# Designing an antibody against COP9 signalosome subunit 2

An arginine stood out on this helical patch of COP9 signalosome subunit 2: three residues of the starting antibody's light chain made hydrogen bonds to it. Nearby lay an aspartate and a nonpolar surface of phenylalanines, leucines and valine. All structures and binding effects described here were inferred by computation, and none was measured.

Target: MYTEQKNNKALKKLYEQAQQAIQSKSAIPHPLILGVIRECGGKMHLREGQFDRAHTDFFEAFKNYDESGSPRRITCLKYLVLANMLIRMNKKLLR

Starting antibody Fv: VH: DVQLQESGPSLVKPSQTLSLTCSVTGDSIALDPWSWIRKFPGNRLEYMGYVFPLRSTGYNPSLKSRISITRDTSKNQYYLDLNSVTTEDTATYYCANIFLDYWGQGTLVTVSA VL: DIVLTQSPATLSVTPGNSVSLSCRASQSIDSYLHWYQQKSHESPRLLIKAASTRLSGIPSRFSGSGSGTDFTLSINSVETEDFGMYFCQQDFSSPTTFGGGTKLEIK

Predicted structure:
Amino acid sequence: MYTEQKNNKALKKLYEQAQQAIQSKSAIPHPLILGVIRECGGKMHLREGQFDRAHTDFFEAFKNYDESGSPRRITCLKYLVLANMLIRMNKKLLR
Amino acid sequence: DVQLQESGPSLVKPSQTLSLTCSVTGDSIALDPWSWIRKFPGNRLEYMGYVFPLRSTGYNPSLKSRISITRDTSKNQYYLDLNSVTTEDTATYYCANIFLDYWGQGTLVTVSA
Amino acid sequence: DIVLTQSPATLSVTPGNSVSLSCRASQSIDSYLHWYQQKSHESPRLLIKAASTRLSGIPSRFSGSGSGTDFTLSINSVETEDFGMYFCQQDFSSPTTFGGGTKLEIK
């Protein structure tokens, strides 16, 4: 069984491909593709402790998945809530 | 715990705008999306839409030309505006979080001449 | 839109007996199916999320099963406080939709 969460190499490749497409400026990616790009970015930023960036990524992923009607939008909402919790915890630790 | 409370008029005349407020206590609305749902006579539930941070919204296509959901984070409130109502908009209106596991108590709005 | 068809529309039961409520989806929704209880003059209360996960504080006599298109809410040994409306809800595809409900009433 293939799971997206266990294949970080595939997610990293999609993120890099997305950056190349954005740099081209000649293409407007399909909402599903933009959703995957932002979901990958959100997961990467979570692992790097960049919780504000992760929140933004999951918010944008949700918008794109919702436009295409994908159930992946629900996963993004769960990650967005996680990012919010981590933002709040990080603020407590800095005090 | 999070608590939600709807407020607004219980009677609205046809062709007017139905305006409701959801007051949220126990947590900030700033970072999370929030929803409106309604229940018609006869027990049919309809998801109306949500408002997201940065004023992003998503509306049920059945309502898209008539609905507006907005928020005011300084008051920790979000709002429903439904334009050009008819008697078919008579329903109990609920506010809820995006996962629909926290609901307000509901407010009955009757649209009648 | 994904249509959720609940059956039966009304279910009469004597307290102590067990019942099963059905929800059928017009297409596969995997396990993105949730069950709510609504008593008179109250808001909906989430009982089961993701087809089978009971929320904290929900009595163990409630259980959910199914995936794909056919889902069941089971209530083992119905108690008097269980009477009311039961709704299923899907969030697999936008827009989120609800079933028409099953009324559980005393026989």
């Amino acid at each position: 069984m293939y799971t997206e969460q266990k294949n970080n190499k595939a997610l990293k490749k999609l993120y890099e491909q997305a950056q190349q497409a954005i740099q081209s400026k000649s293409a407007i990616p399909h909402p599903l593709i933009l959703g995957v790009i932002r979901e990958c970015g959100g997961k990467m930023h979570l692992r790097e402790g960049q919780f504000d960036r992760a929140h933004t990524d999951f918010f944008e992923a949700f918008k794109n998945y919702d436009e295409s009607g994908s159930p992946r939008r629900i996963t993004c909402l769960k990650y967005l809530v996680l990012a919010n919790m981590l933002i709040r915890m990080n603020k407590k630790l800095l005090r | 715990d999070v608590q939600l409370q709807e407020s607004g008029p219980s009677l609205v005349k046809p062709s007017q705008t139905l305006s409701l407020t959801c007051s949220v206590t126990g947590d900030s609305i700033a970072l999370d999306p929030w929803s409106w749902i309604r229940k018609f006579p006869g027990n049919r539930l309809e998801y109306m839409g949500y408002v997201f941070p940065l004023r992003s919204t998503g509306y049920n296509p059945s309502l898209k030309s008539r609905i507006s959901i907005t928020r005011d984070t300084s008051k920790n409130q979000y709002y429903l505006d439904l334009n050009s109502v008819t008697t078919e908009d008579t329903a109990t209106y609920y506010c809820a979080n995006i996962f629909l596991d926290y609901w307000g108590q509901g407010t009955l709005v009757t649209v009648s001449a | 839109d994904i249509v959720l068809t609940q059956s039966p529309a009304t279910l009469s039961v004597t307290p102590g007996n067990s019942v099963s409520l059905s929800c059928r989806a017009s297409q596969s929704i995997d396990s993105y199916l949730h069950w709510y209880q609504q008593k008179s003059h109250e808001s909906p209360r989430l009982l089961i999320k993701a087809a089978s996960t009971r929320l904290s504080g929900i009595p163990s006599r409630f259980s959910g099963s199914g995936s794909g298109t056919d889902f069941t809410l089971s209530i083992n040994s119905v108690e008097t406080e269980d009477f009311g409306m039961y709704f299923c809800q899907q969030d697999f595809s936008s827009p989120t939709t609800f079933g028409g409900g099953t009324k559980l009433e005393i026989k």

Heavy-chain residues carry the prefix H:, light-chain residues L:, and target residues none. Numbering is sequential along each chain. Each trial mutated the template, meaning the best design up to that point.

Trial 1. The mutations were H:proline 33 to alanine, H:isoleucine 98 to proline, H:aspartate 101 to histidine and L:serine 94 to alanine. H:Pro33 and H:Ile98 had rested against Leu77, L:Ser94 had hydrogen-bonded to Asp66 and Arg73, and H:Asp101 had no consistent partner. The variant was predicted to bind worse and was dropped. It could not be placed reliably on the target, and no single mutation could be blamed.

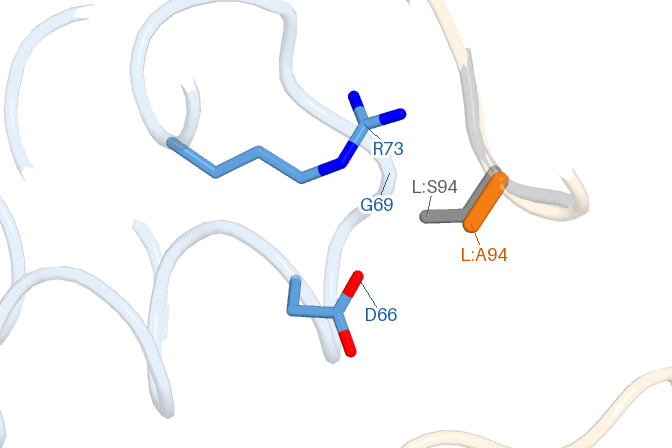
L:serine 94 to alanine, overlaid on the template's pose near Asp66, Gly69 and Arg73, with the old side chain gray, the new one orange and target residues blue. These views use one predicted model apiece and draw its polar contacts as dashes; the text goes by what most predictions agree on, which may be fewer bonds.

Trial 2. This trial paired L:aspartate 91 to glutamine with L:serine 94 to tyrosine. L:Asp91 had touched Ile74 and bonded through its backbone to Arg73, a partner it shared with L:Ser94. The pair was expected to reduce affinity and was set aside. No clear binding mode emerged, though tyrosine may have been too bulky for the serine's niche.

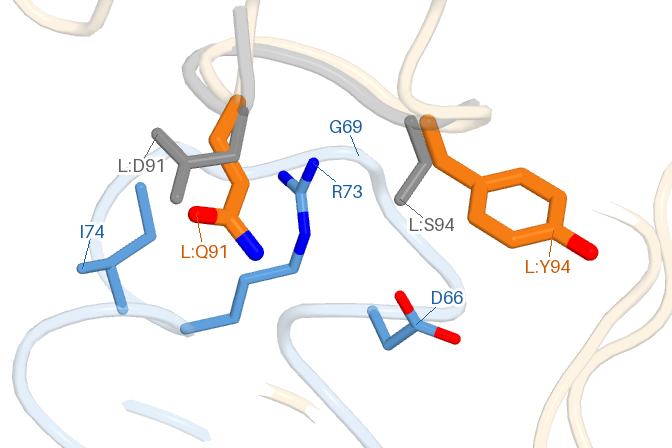
L:serine 94 to tyrosine and L:aspartate 91 to glutamine, with Asp66, Arg73 and Ile74.

Trial 3. H:proline 33 to glutamine and H:isoleucine 98 to valine altered two neighbors of Leu77. With them came L:tyrosine 32 to threonine, replacing a ring that lay against Pro71 and Ile74, and L:serine 94 to glutamate, beside Asp66 and Arg73. Predicted binding was worse, so the template stayed. The new contacts were uncertain, but lost nonpolar surface and repulsion from Asp66 were both plausible causes.

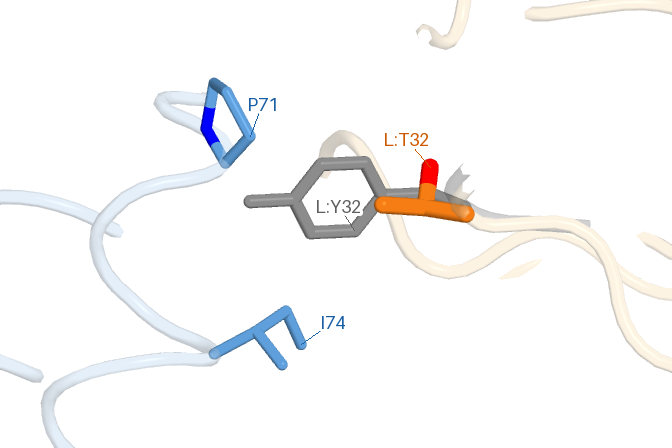
L:tyrosine 32 to threonine, overlaid on the template's pose beside Pro71 and Ile74.

Trial 4. H:serine 56 to asparagine accompanied H:isoleucine 98 to lysine. The serine had touched Phe59 and Lys63, and the isoleucine Leu77. The variant was predicted to bind worse and was discarded. Its placement was unresolved, although a charged lysine may have been a poor neighbor for Leu77.

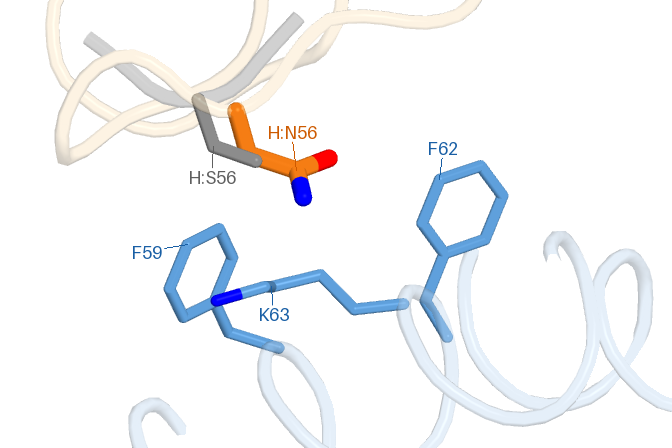
H:serine 56 to asparagine, overlaid on the template's pose near Phe59, Phe62 and Lys63.

Trial 5. The sole mutation was H:leucine 31 to glycine. The leucine had leaned on His55 and Asn84 while its backbone hydrogen-bonded to His55. The change was expected to enhance affinity, and the variant became the template. H:Gly31 kept the backbone bond and gave up the packing. The contacts did not explain the gain, but glycine's flexibility may have let the loop settle with less strain.

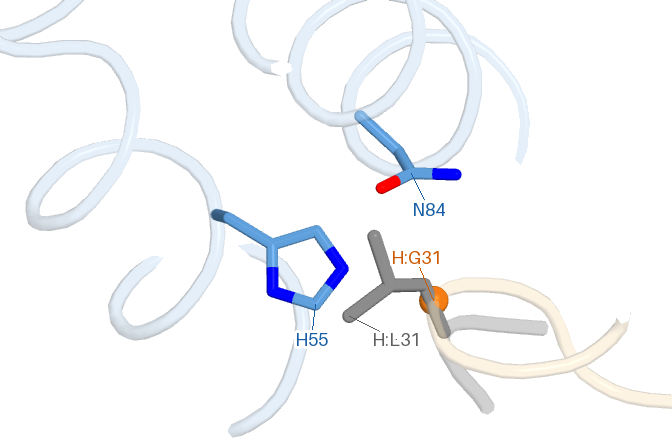
H:leucine 31 to glycine, with His55 and Asn84.

Trial 6. L:phenylalanine 92 to leucine changed a residue that sat against Pro71 and made a backbone hydrogen bond to Arg73. The leucine version was predicted to bind worse and was not kept. It gave no dependable structure of the complex. Aromatic rings stack well on proline, and a branched side chain probably made a poorer partner.

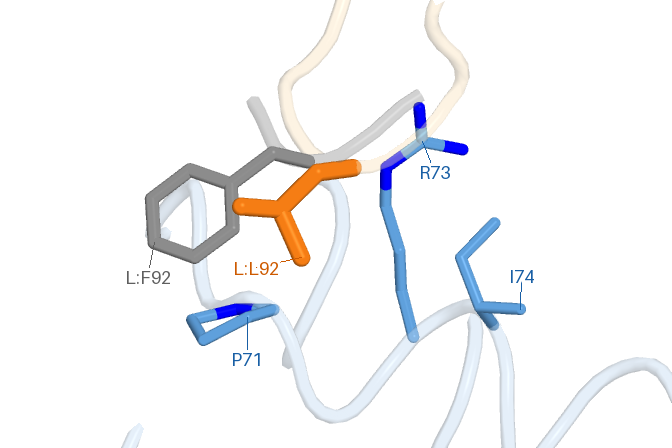
L:phenylalanine 92 to leucine, with Pro71, Arg73 and Ile74.

Trial 7. This variant combined H:serine 28 to asparagine, H:phenylalanine 99 to proline, L:serine 93 to arginine and L:serine 94 to aspartate. H:Phe99 had covered Leu77, Lys78 and Val81, and L:Ser94 had bonded to Asp66. H:Ser28 had only grazed Arg88, as L:Ser93 had Gly69 and Arg73. The set was expected to reduce affinity sharply and was rejected. With no reliable placement to inspect, the suspects included the lost ring and an acid facing Asp66.

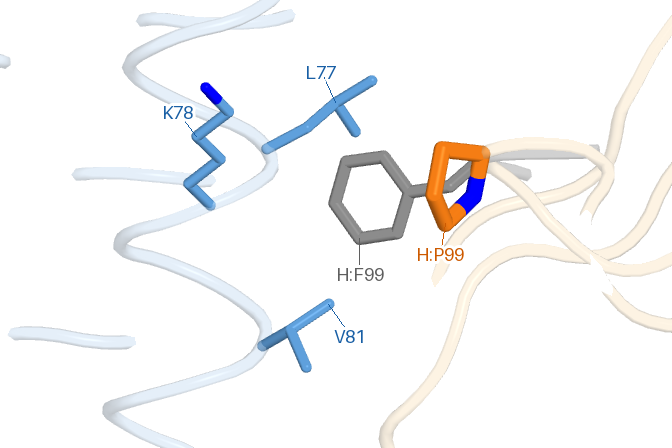
H:phenylalanine 99 to proline, overlaid on the template's pose near Leu77, Lys78 and Val81.

Trial 8. The mutations were H:glycine 31 to leucine, H:serine 56 to glutamate, H:phenylalanine 99 to histidine and L:serine 94 to aspartate. The old residues had met, respectively, His55, Phe59, the patch around Leu77, and Asp66. Predicted binding was far worse, and the template stood. No new contacts could be assigned. Undoing the glycine probably contributed, as might the more polar ring or the acid near Asp66.

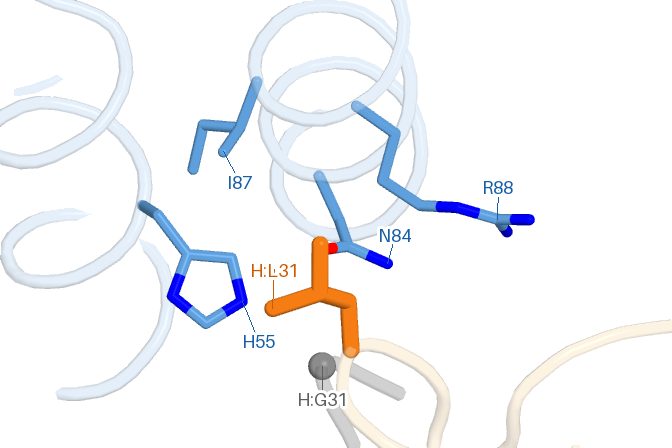
H:glycine 31 to leucine, overlaid on the template's pose near His55, Asn84 and Arg88.

Trial 9. H:phenylalanine 99 to aspartate was tested alone, replacing the ring over Leu77, Lys78 and Val81. This variant was predicted to bind far worse and was dropped. It found no well-defined position on the target. Although Lys78 offered an opposite charge, burying a carboxylate against leucine and valine probably cost more than a salt bridge could repay.

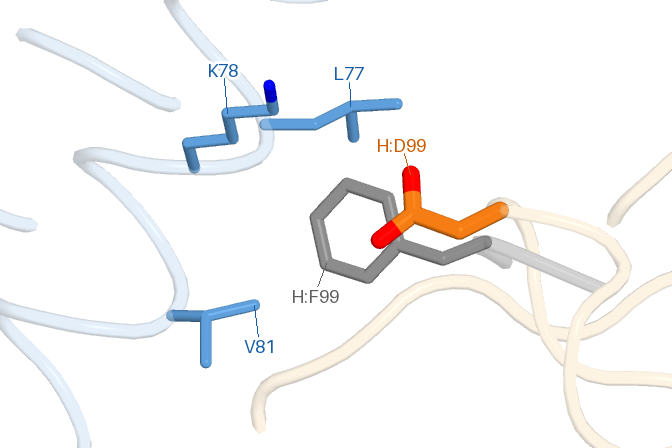
H:phenylalanine 99 to aspartate, with Leu77, Lys78 and Val81.

Trial 10. L:serine 93 to arginine came with L:serine 94 to asparagine. The first serine had brushed Gly69 and Arg73, and the second had bonded to Asp66. Together the mutations were expected to enhance affinity, and both entered the template. L:Arg93 lay against Pro71. L:Asn94 hydrogen-bonded to Arg73 and to both the side chain and backbone of Asp66, while touching Gly69. An amide can donate and accept hydrogen bonds, which likely suited these oppositely charged partners, though neither mutation was tested alone.

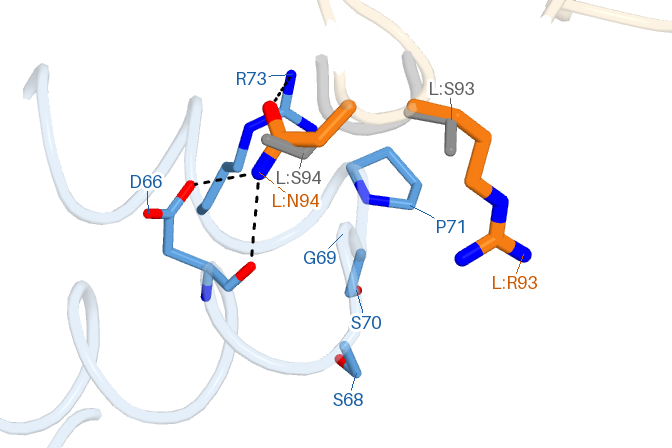
L:serine 94 to asparagine and L:serine 93 to arginine, with Asp66, Gly69, Pro71 and Arg73.

Trial 11. H:phenylalanine 99 to proline returned on its own, at the contact with Leu77, Lys78 and Val81. Expected affinity fell steeply, so the phenylalanine stayed. The binding geometry was uncertain, but proline probably left the patch uncovered and may also have distorted the loop.

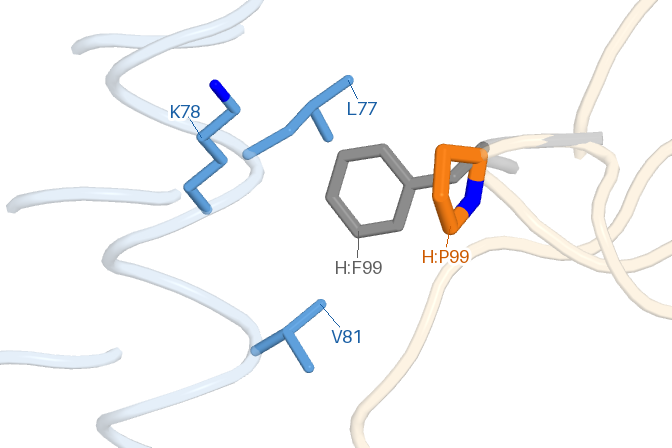
H:phenylalanine 99 to proline, superimposed on the template's pose with Leu77, Lys78 and Val81.

Trial 12. The mutations were H:alanine 30 to leucine, H:aspartate 32 to leucine and L:tyrosine 32 to methionine. H:Asp32 and the backbone of H:Ala30 had hydrogen-bonded to Asn84, while L:Tyr32 had touched Pro71 and Ile74. The variant was predicted to bind better, and all three were carried forward. Both bonds disappeared, and H:Leu30 only skimmed Asn84, but H:Leu32 nestled against Leu80 and Val81. L:Met32 kept the tyrosine's partners. The added nonpolar packing may have outweighed the lost bonds, although the credit could not be divided.

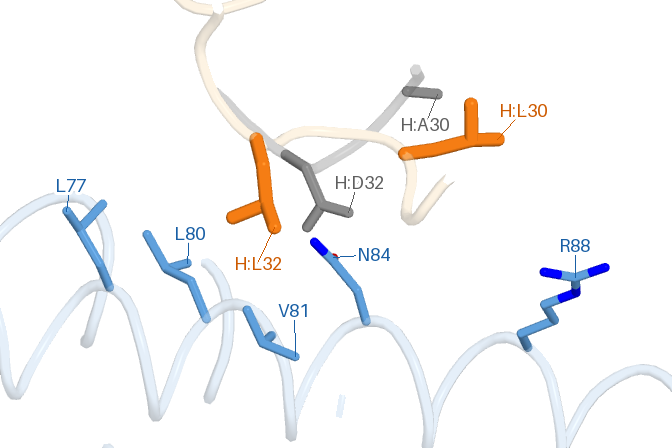
H:aspartate 32 to leucine and H:alanine 30 to leucine, with Leu80, Val81 and Asn84.

Trial 13. This trial joined H:proline 33 to valine, H:tyrosine 50 to tryptophan, H:proline 53 to serine and H:serine 56 to aspartate. H:Pro33 had touched Leu77, H:Tyr50 had lain against Phe62 and bonded to Asp66, and H:Ser56 had met Phe59. H:Pro53 had no regular contact. The combination was expected to enhance affinity and became the template. H:Trp50 kept the tyrosine's contacts and also reached Phe59, while H:Asp56 added a salt bridge to Lys63. H:Val33 stayed on Leu77, H:Ser53 gained no partner, and the unchanged H:Phe52 lost touch with Phe62 and Leu80. The larger ring and the charge pair were plausible contributors, but neither was isolated.

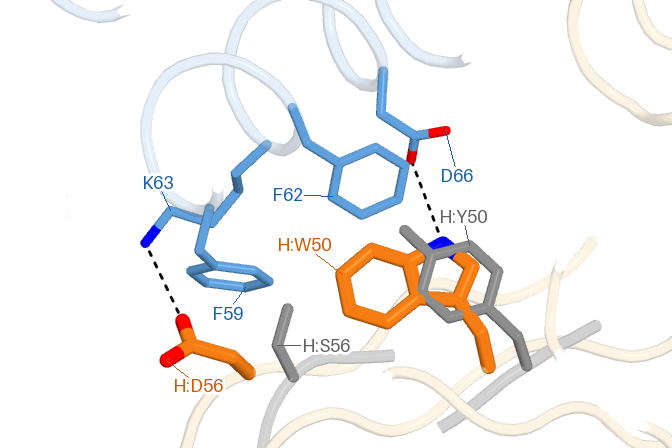
H:tyrosine 50 to tryptophan and H:serine 56 to aspartate, with Phe59, Phe62, Lys63 and Asp66.

Trial 14. The mutations were H:leucine 30 to serine, H:phenylalanine 52 to isoleucine, L:methionine 32 to valine and L:threonine 96 to glutamate. H:Phe52 had pressed against His55 and Phe59, and L:Met32 against Pro71 and Ile74. H:Leu30 had made glancing contact with Asn84, and L:Thr96 with Arg73. The variant was predicted to bind far worse and was discarded. It could not be positioned with confidence, but smaller side chains may have loosened two packing sites at once.

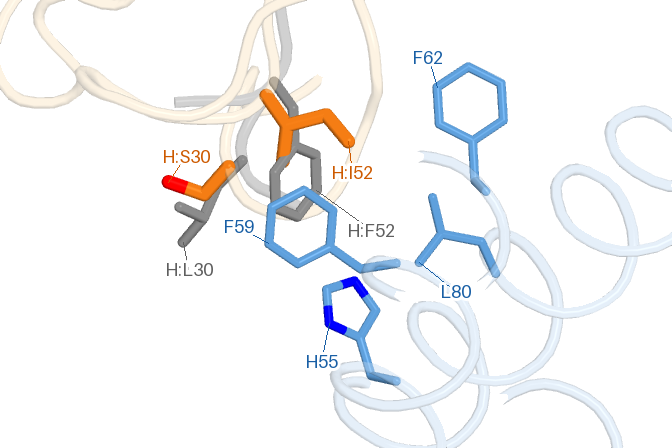
H:phenylalanine 52 to isoleucine and H:leucine 30 to serine, with His55, Phe59, Phe62 and Leu80.

Trial 15. H:phenylalanine 99 to leucine replaced the ring on Leu77, Lys78 and Val81. Predicted binding was about the same, and the template was retained. H:Leu99 touched only Lys78, while the backbones of H:Ser28 and H:Leu30 gained hydrogen bonds to Arg88. Those bonds may have offset the lost packing, or a sizeable nonpolar side chain may simply have sufficed.

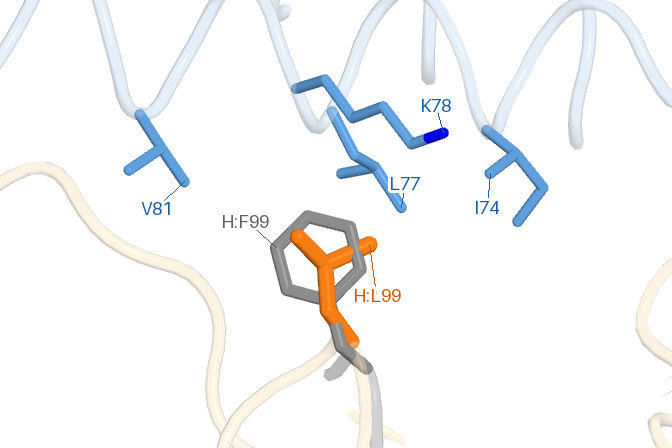
H:phenylalanine 99 to leucine, with Ile74, Leu77, Lys78 and Val81.

The best design came from trial 13 and also carried the mutations of trials 5, 10 and 12. It was predicted to bind far better than the starting antibody, with a confidently modelled interface.

Final design: VH: DVQLQESGPSLVKPSQTLSLTCSVTGDSILGLVWSWIRKFPGNRLEYMGWVFSLRDTGYNPSLKSRISITRDTSKNQYYLDLNSVTTEDTATYYCANIFLDYWGQGTLVTVSA VL: DIVLTQSPATLSVTPGNSVSLSCRASQSIDSMLHWYQQKSHESPRLLIKAASTRLSGIPSRFSGSGSGTDFTLSINSVETEDFGMYFCQQDFRNPTTFGGGTKLEIK

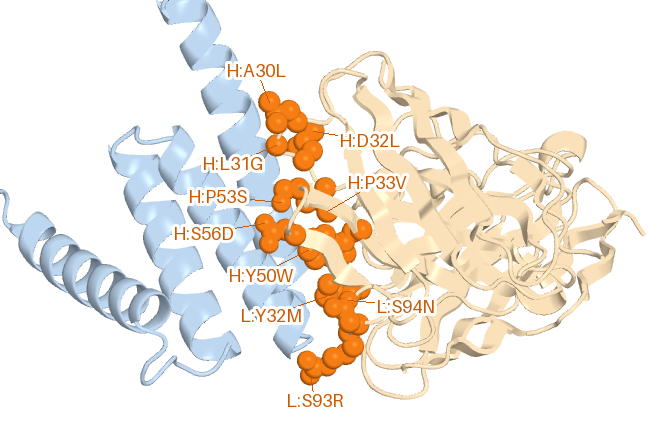
The final complex, with the target pale blue, the antibody pale orange and side chains that differ from the start as orange spheres.

On the target's nonpolar face, the predictions favored nonpolar partners: H:Val33 and H:Ile98 on Leu77, H:Leu32 against Val81 and Asn84 in the final model, and phenylalanine or leucine at H:99. The best design also set rings against rings, with H:Trp50 on Phe59 and Phe62, H:Phe52 on His55 and Phe59, and L:Phe92 on Pro71, while L:Met32 covered Pro71 and Ile74.

At the polar sites, the favored combinations placed a neutral amide at L:94 between Asp66 and Arg73, and acids at H:56 and H:27 opposite Lys63 and Arg88. L:Arg93 ended up bonded to the backbone of Gly69. The antibody's own backbone held Arg73 through L:91 and L:92, and His55 through H:31, where glycine was preferred to leucine.

The predictions argued most clearly against aspartate or proline at H:99, and also against leucine at L:92. More tentatively, because the evidence came from combined mutations, they disfavored an acid or a bulky ring at L:94, lysine or proline at H:98, and smaller branched side chains at H:52 and L:32.